# Side-chain substitutions in a minibinder against a Polynucleobacter copper-binding protein

The site on this copper-binding protein from Polynucleobacter poses a problem of mixed chemistry. Methionine, leucine and valine side chains lie on a surface of strands and loops, with basic residues to one side and aspartates to the other. A binder must cover the nonpolar patch while accommodating both kinds of charge. All structures and outcomes described here come from prediction, and none has been measured.

Target sequence: MKKFVFGILFLITSLSWAAPDWTKAQIVKVEPERHRIVLKHERIQSIDMDAMTMLFDTAPKLNLKGYKAGDQVRFQVKISDGALEVVALEKAP

Starting design, a 70-residue minibinder: SDEKMVEVMEKISDLLEKEPDSPEEAAEIAEKVVEEIKKNGVPKFPPYPKKYIAKKIKKFLKKVLKLLLN

Modelled complex:
């Protein structure tokens, strides 16, 4: 009974740690004051989006002023009003 | 090409971000947007670029409705 309970608990905790979907990209263009960015991005697995270069709106609280064209980054998206919005952005190693 | 598609998305977005002062100006903006859509083959764009443009159109139409009800 104890081994079965620990196995079930471990399985449950493994399911709850699902990592956020980070996607690699290179910045093509950034417009910090307009909350817009152009990303040449790899496939976004969670939404089955092919790799492409696309224009995105960014969440208002994201500070884009530390980024420039050519930067290697990783980012996350959400669906906002039917379209993608960048909600996380980081320099990628 | 993705670069041309992004240019089209930027141009359409820039037009739709304008604040029209009259119904006549709103109609002029709408005509320019329709022309860009037809000229550049926007219906053949991948789904997510089209959704971006659709969101901008929806937002613009809300502005036009607000203008007409004022």
């Amino acid at each position: 009974m104890k081994k079965f309970v620990f196995g079930i608990l471990f399985l449950i905790t493994s399911l709850s740690w699902a990592a956020p979907d980070w996607t690699k990209a290179q910045i093509v263009k950034v417009e910090p004051e307009r909350h817009r960015i152009v990303l040449k991005h790899e496939r976004i697995q969670s939404i089955d989006m092919d790799a492409m270069t696309m224009l995105f709106d960014t969440a208002p609280k994201l500070n884009l002023k530390g980024y420039k064209a050519g930067d290697q980054v990783r980012f996350q998206v959400k669906i906002s009003d039917g379209a993608l919005e960048v909600v996380a952005l980081e320099k990628a190693p | 090409s993705d670069e041309k598609m992004v240019e089209v998305m930027e141009k359409i977005s820039d037009l739709l971000e304008k604040e029209p002062d009259s119904p006549e100006e709103a109609a002029e903006i709408a005509e320019k947007v329709v022309e860009e859509i037809k000229k550049n083959g926007v219906p053949k764009f991948p789904p997510y670029p089209k959704k971006y443009i659709a969101k901008k159109i929806k937002k613009f139409l809300k502005k036009v409705l607000k203008l007409l009800l004022n």

The binder engages the site mainly through two helices. In helix 1, D2, V6 and M9 rest on the target's strands, while E10, S13, D14 and E17 meet the target's K29, R34 and R36. In helix 3, Y48, P49 and Y52 cover nonpolar surface, and K55 and K56 lie near the target's aspartates. Substitutions always refer to the binder. Each trial is compared with the baseline, the best design so far, which is initially the starting design.

## Trial 1: Y48H

Y48H is computed to be unfavorable. The binder's tyrosine lies against the target's I47, M49, M54 and L84 and hydrogen-bonds to the I47 backbone. Histidine keeps the other neighbors but loses I47 altogether. The shorter reach may matter, although the lost contact need not be the cause.

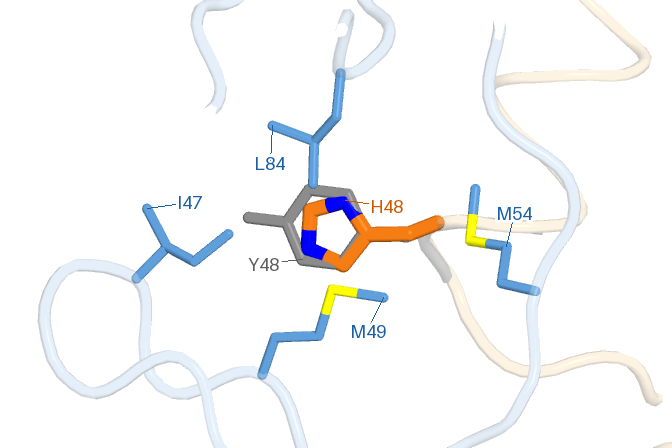
Y48H beside target I47, M49, M54 and L84, with the old side chain gray, the new one orange and target residues blue. Here and below, any dashes link polar atoms that lie close in one sampled model; the description keeps to bonds found in a majority of the models.

## Trial 2: E10K + S13Q

E10K + S13Q gives a far poorer predicted binder. In the baseline, binder E10 forms a salt bridge with target K29, and binder S13 hydrogen-bonds to target R36. The variant cannot be placed reliably on the target. Bringing lysine to a basic surface is a plausible cause, but the longer glutamine could also contribute.

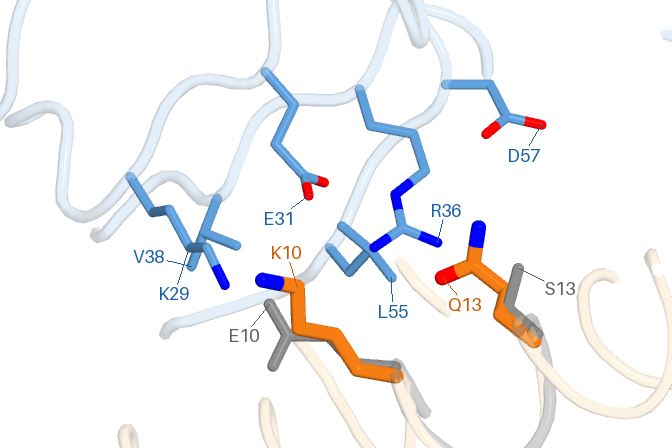
E10K + S13Q laid onto the baseline pose, near target K29, E31 and R36.

## Trial 3: V6M

V6M is predicted to be severely damaging. The binder's valine nestles among target V38, T53 and M54, whereas methionine yields no dependable model of the complex. Both residues are hydrophobic, which suggests that this position selects for size and shape.

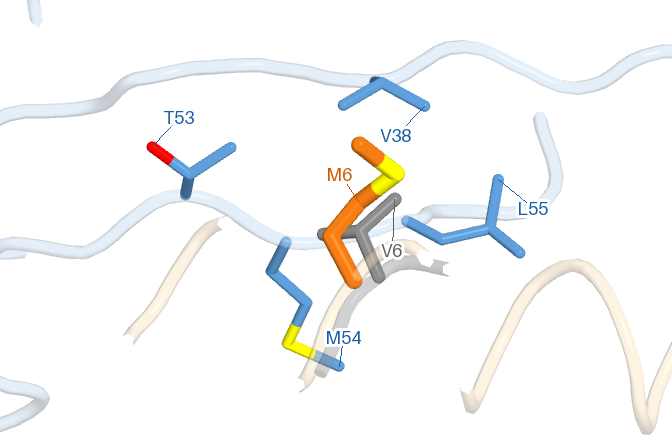
V6M among target V38, T53, M54 and L55.

## Trial 4: S13V + K55D

With S13V + K55D, the design is markedly inferior by the score. Valine cannot reproduce the serine's hydrogen bond to target R36, and binder E17 also loses its salt bridge to that arginine. Aspartate retains target A83 but gives up the lysine's contact with D81 and its hydrogen bond to the S80 backbone.

Binder K51 gains a hydrogen bond to the backbone of target G82, and binder Y52 reaches target M54, apparently without compensating. Either substitution could be responsible, since one removes a polar partner and the other brings negative charge to an acidic region.

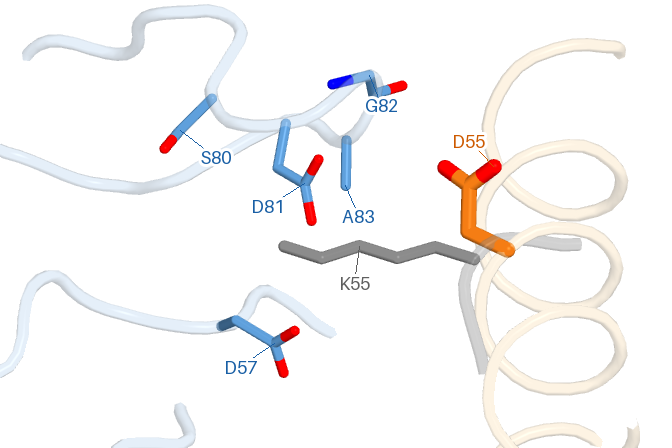
K55D near target D57, S80, D81, G82 and A83.

## Trial 5: Y48E

Y48E is predicted to be tolerated, scoring about level with the baseline, and is not carried forward. Like histidine, glutamate loses target I47 while still touching M49, M54 and L84, so neither an aromatic ring nor the I47 hydrogen bond seems indispensable. A new salt bridge between binder K55 and target D57 may offset the loss.

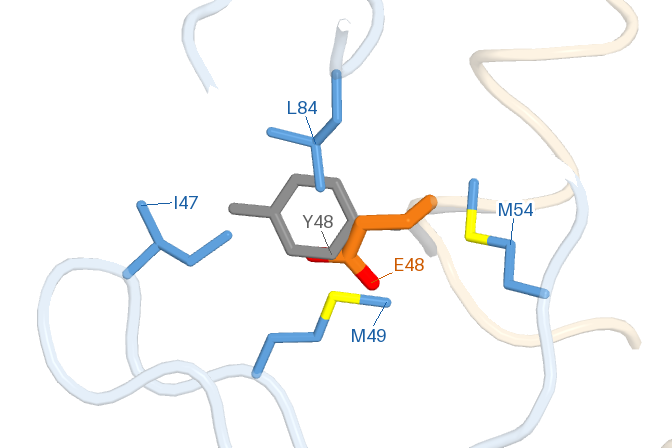
Y48E with target I47, M49, M54 and L84.

## Trial 6: Y48F + K55V

The pair Y48F + K55V makes a poorer predicted binder. Phenylalanine preserves the tyrosine's packing but lacks the hydroxyl that bonds to the backbone of target I47. Valine touches only target A83, relinquishing S80 and D81, while binder K51 settles against target G82. Both substitutions remove polar contacts, and their costs cannot be separated.

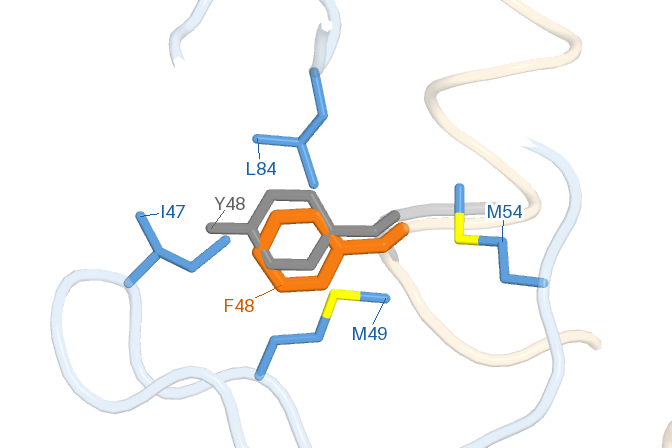
Y48F facing target I47, M49, M54 and L84.

## Trial 7: D2V + S13D

D2V + S13D is computed to be strongly unfavorable. Binder D2 normally lies against target M52 and T53 and hydrogen-bonds to the T53 backbone, which a valine side chain cannot do. Aspartate at position 13 might seem a natural partner for target R36, yet the variant finds no convincing binding mode. Whether the aspartate itself is harmful remains unresolved.

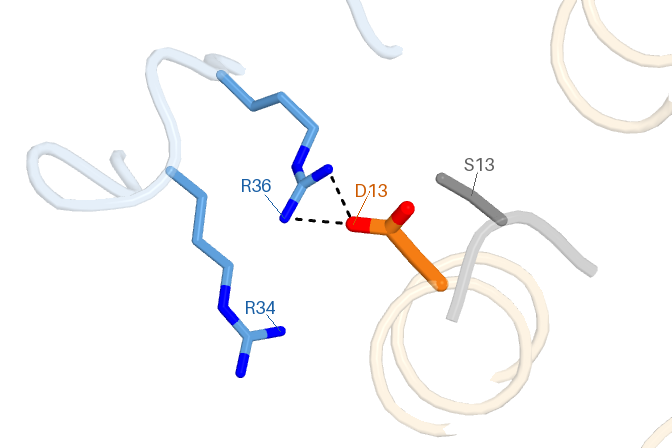
S13D next to target R34 and R36.

## Trial 8: M5I + E10Q

By the score, M5I + E10Q is far inferior. Binder M5 only grazes target M52 and T53, whereas binder E10 pairs with target K29, and the variant's position on the target is uncertain. Neutralizing the glutamate is a reasonable suspect, as in trial 2, but a β-branched isoleucine could also disturb helix 1.

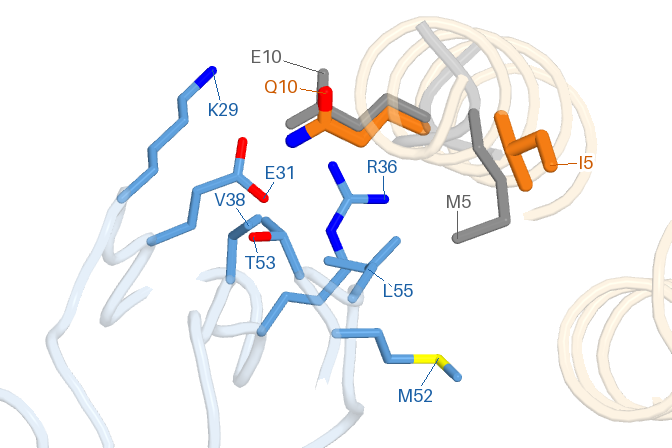
M5I + E10Q near target K29, R36, V38, M52 and T53.

## Trial 9: Y48S

Y48S is predicted to be damaging. Serine still touches target M49 and M54 but reaches neither I47 nor L84, and binder M5 moves closer to target M52. Considered with histidine and glutamate, this suggests that shrinking the side chain carries a cost unless other interactions make it up.

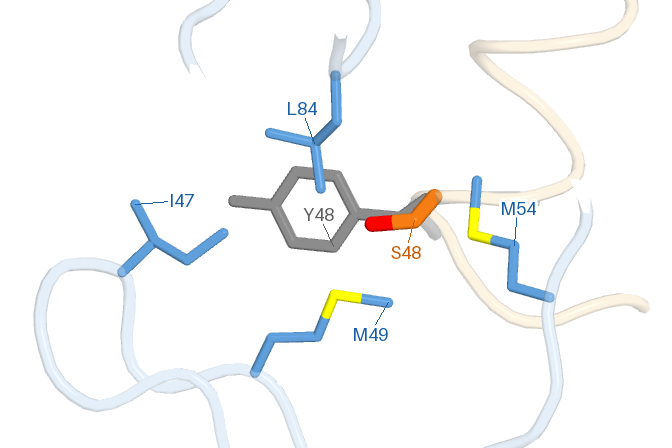
Y48S alongside target I47, M49, M54 and L84.

## Trial 10: K58R

K58R is computed to be favorable and becomes the baseline. The binder's lysine makes only marginal contact with target D81, whereas arginine forms a salt bridge with its side chain and a hydrogen bond to its backbone. Binder K55 also gains a salt bridge with target D57. The charge is unchanged, so the benefit probably comes from the reach and multiple hydrogen-bond donors of the guanidinium group.

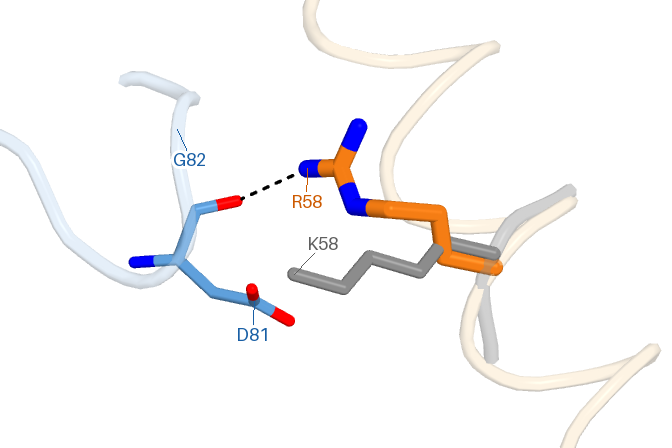
K58R beside target D81 and G82.

## Trial 11: V6L

Against the new baseline, V6L is a much poorer predicted binder. Leucine touches target V38 and L55 but loses T53 and M54. Binder D2 no longer packs against target T53, binder M9 leaves target L55, and the salt bridge from binder R58 to target D81 breaks. Binder E17 also approaches the like-charged target D57. Together with V6M, these scattered changes suggest that a larger side chain unseats the helix.

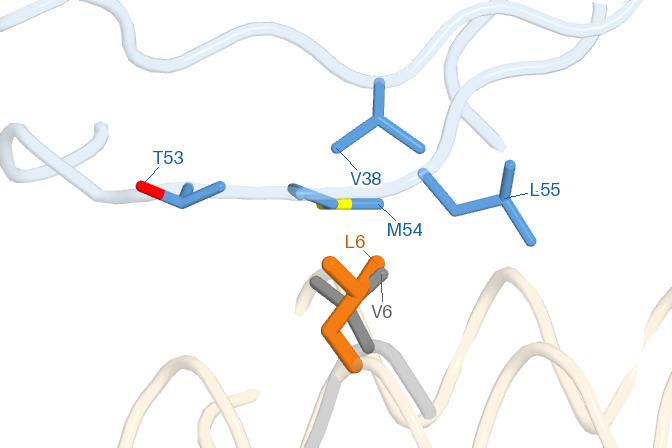
V6L amid target V38, T53, M54 and L55.

## Trial 12: M5F + R58M

M5F + R58M is predicted to be highly damaging, and no reliable complex emerges. Methionine cannot supply the arginine's polar bonds to target D81, while phenylalanine adds bulk at the margin of target M52 and T53. Because the starting design binds in the model with little D81 contact from position 58, the lost bonds may not be the whole explanation.

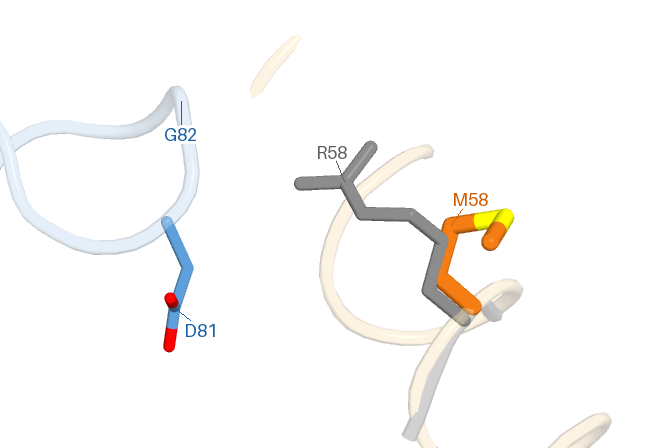
R58M by target D81 and G82.

## Trial 13: D2Q + M9W

The combination D2Q + M9W is greatly inferior by the score. It alters both the aspartate that bonds to the backbone of target T53 and the methionine that covers target M54 and L55. With no trustworthy pose, crowding by tryptophan and disruption of the backbone bond are both possible.

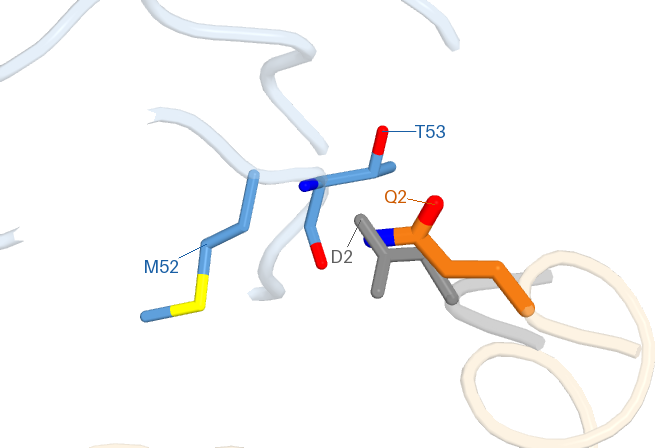
D2Q near target M52 and T53.

## Trial 14: P49M + Y52K

P49M + Y52K is computed to be very unfavorable. Binder P49 sits on target M52 and M54, and binder Y52 spans target L55, F56 and D57, hydrogen-bonding to the last. Lysine could in principle pair with D57, but the variant has no well-defined placement. Replacing both rings with flexible chains may remove a shape that the surface requires.

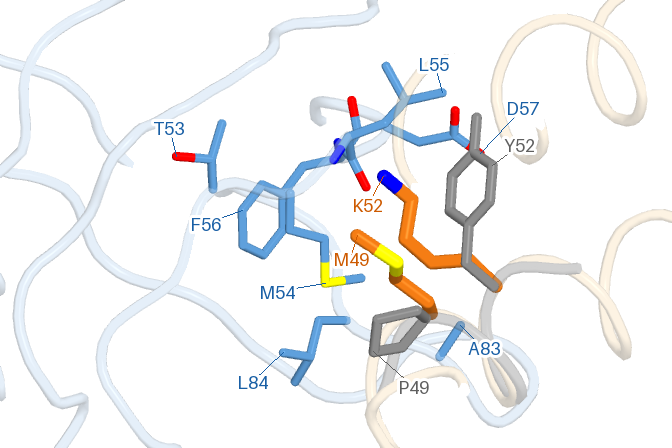
P49M + Y52K laid onto the baseline pose, with target M54, L55, F56 and D57.

## Trial 15: Y48F + R58Q

Y48F + R58Q yields a substantially poorer predicted binder. Phenylalanine again keeps the nonpolar contacts while losing the hydrogen bond to target I47. Glutamine scarcely reaches target D81 and forms neither of the arginine's bonds. The result is consistent with the value of R58 seen in trial 10, although phenylalanine may share the cost.

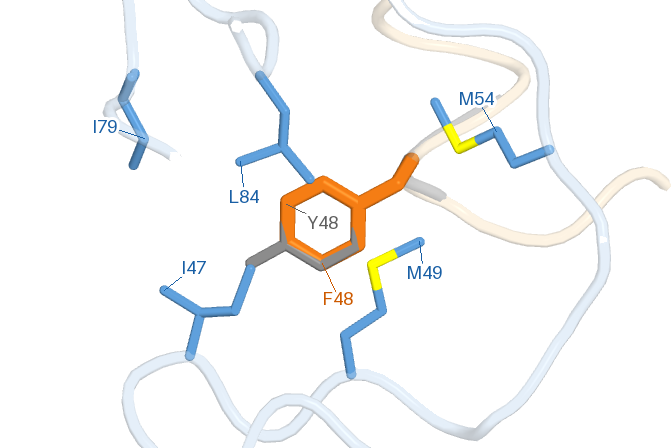
Y48F among target I47, M49, M54, I79 and L84.

## Trial 16: M9Q + D14N

M9Q + D14N is predicted to be advantageous, and both substitutions join K58R in the baseline. Glutamine gives up the methionine's contact with target M54 but stays against L55 and hydrogen-bonds to its backbone. Asparagine replaces the aspartate's salt bridges to target R34 and R36 with hydrogen bonds, while binder E17 still pairs with both arginines.

An amide may suit the exposed strand backbone, and the arginines may need no additional acid beside E17. Neither substitution is tested alone, so the gain belongs to the pair.

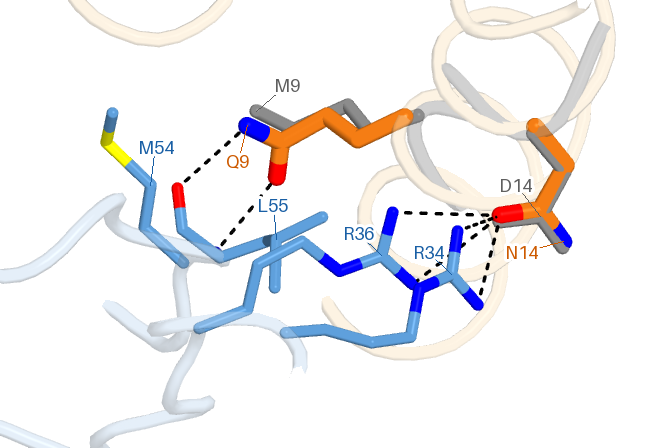
M9Q + D14N with target R34, R36, M54 and L55.

## Trial 17: N14R + Y48M

N14R + Y48M is computed to be sharply unfavorable, leaving the binder without a credible placement. Arginine replaces a hydrogen-bond partner of target R34 and R36 with a like charge, and methionine removes the ring and hydroxyl that meet target I47. Repulsion is a likely contributor, but it is not isolated here.

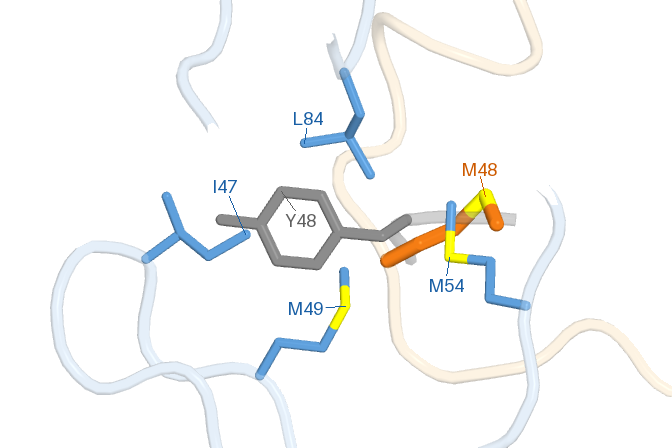
Y48M beside target I47, M49, M54 and L84.

## What the target wants from a binder

The best design is that of trial 16, carrying M9Q + D14N + K58R. It is a better predicted binder than the starting design, and its interface is modelled with confidence.

Final design: SDEKMVEVQEKISNLLEKEPDSPEEAAEIAEKVVEEIKKNGVPKFPPYPKKYIAKKIRKFLKKVLKLLLN

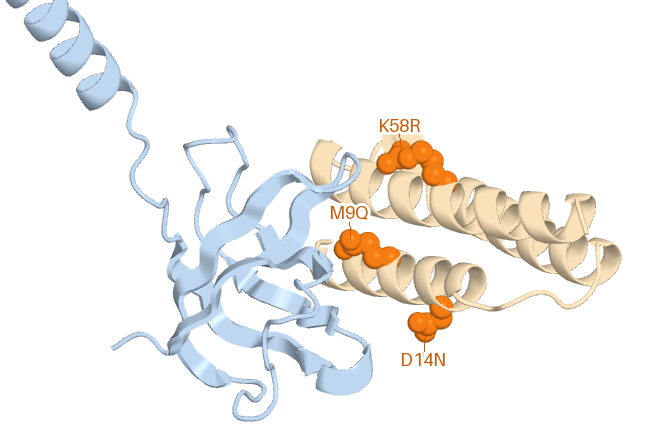
The final complex, with the target pale blue, the binder pale orange and side chains that differ from the start shown as orange spheres.

Over the nonpolar patch, the predictions favor a close fit. Binder position 6 needs a compact side chain such as valine, and both methionine and leucine are to be avoided. Tyrosine suits position 48, where glutamate is tolerated but histidine and serine are unfavorable. Binder D2, P49 and Y52 appear worth retaining, although each is changed only alongside another residue.

Toward the target's K29, R34 and R36, the predictions favor acidic or neutral polar partners: binder E10, S13, N14 and E17. N14 is favored in combination with Q9, which bonds to the backbone of target L55. Variants that add positive charge on this side score poorly, though always with another substitution present.

Toward the target's D57 and D81, the predictions favor the basic binder residues K55, K56 and R58, with the clearest evidence for arginine at position 58. Overall, they favor matching the charge on each flank, offering hydrogen bonds to exposed backbone and avoiding extra bulk where helix 1 rests on the strands.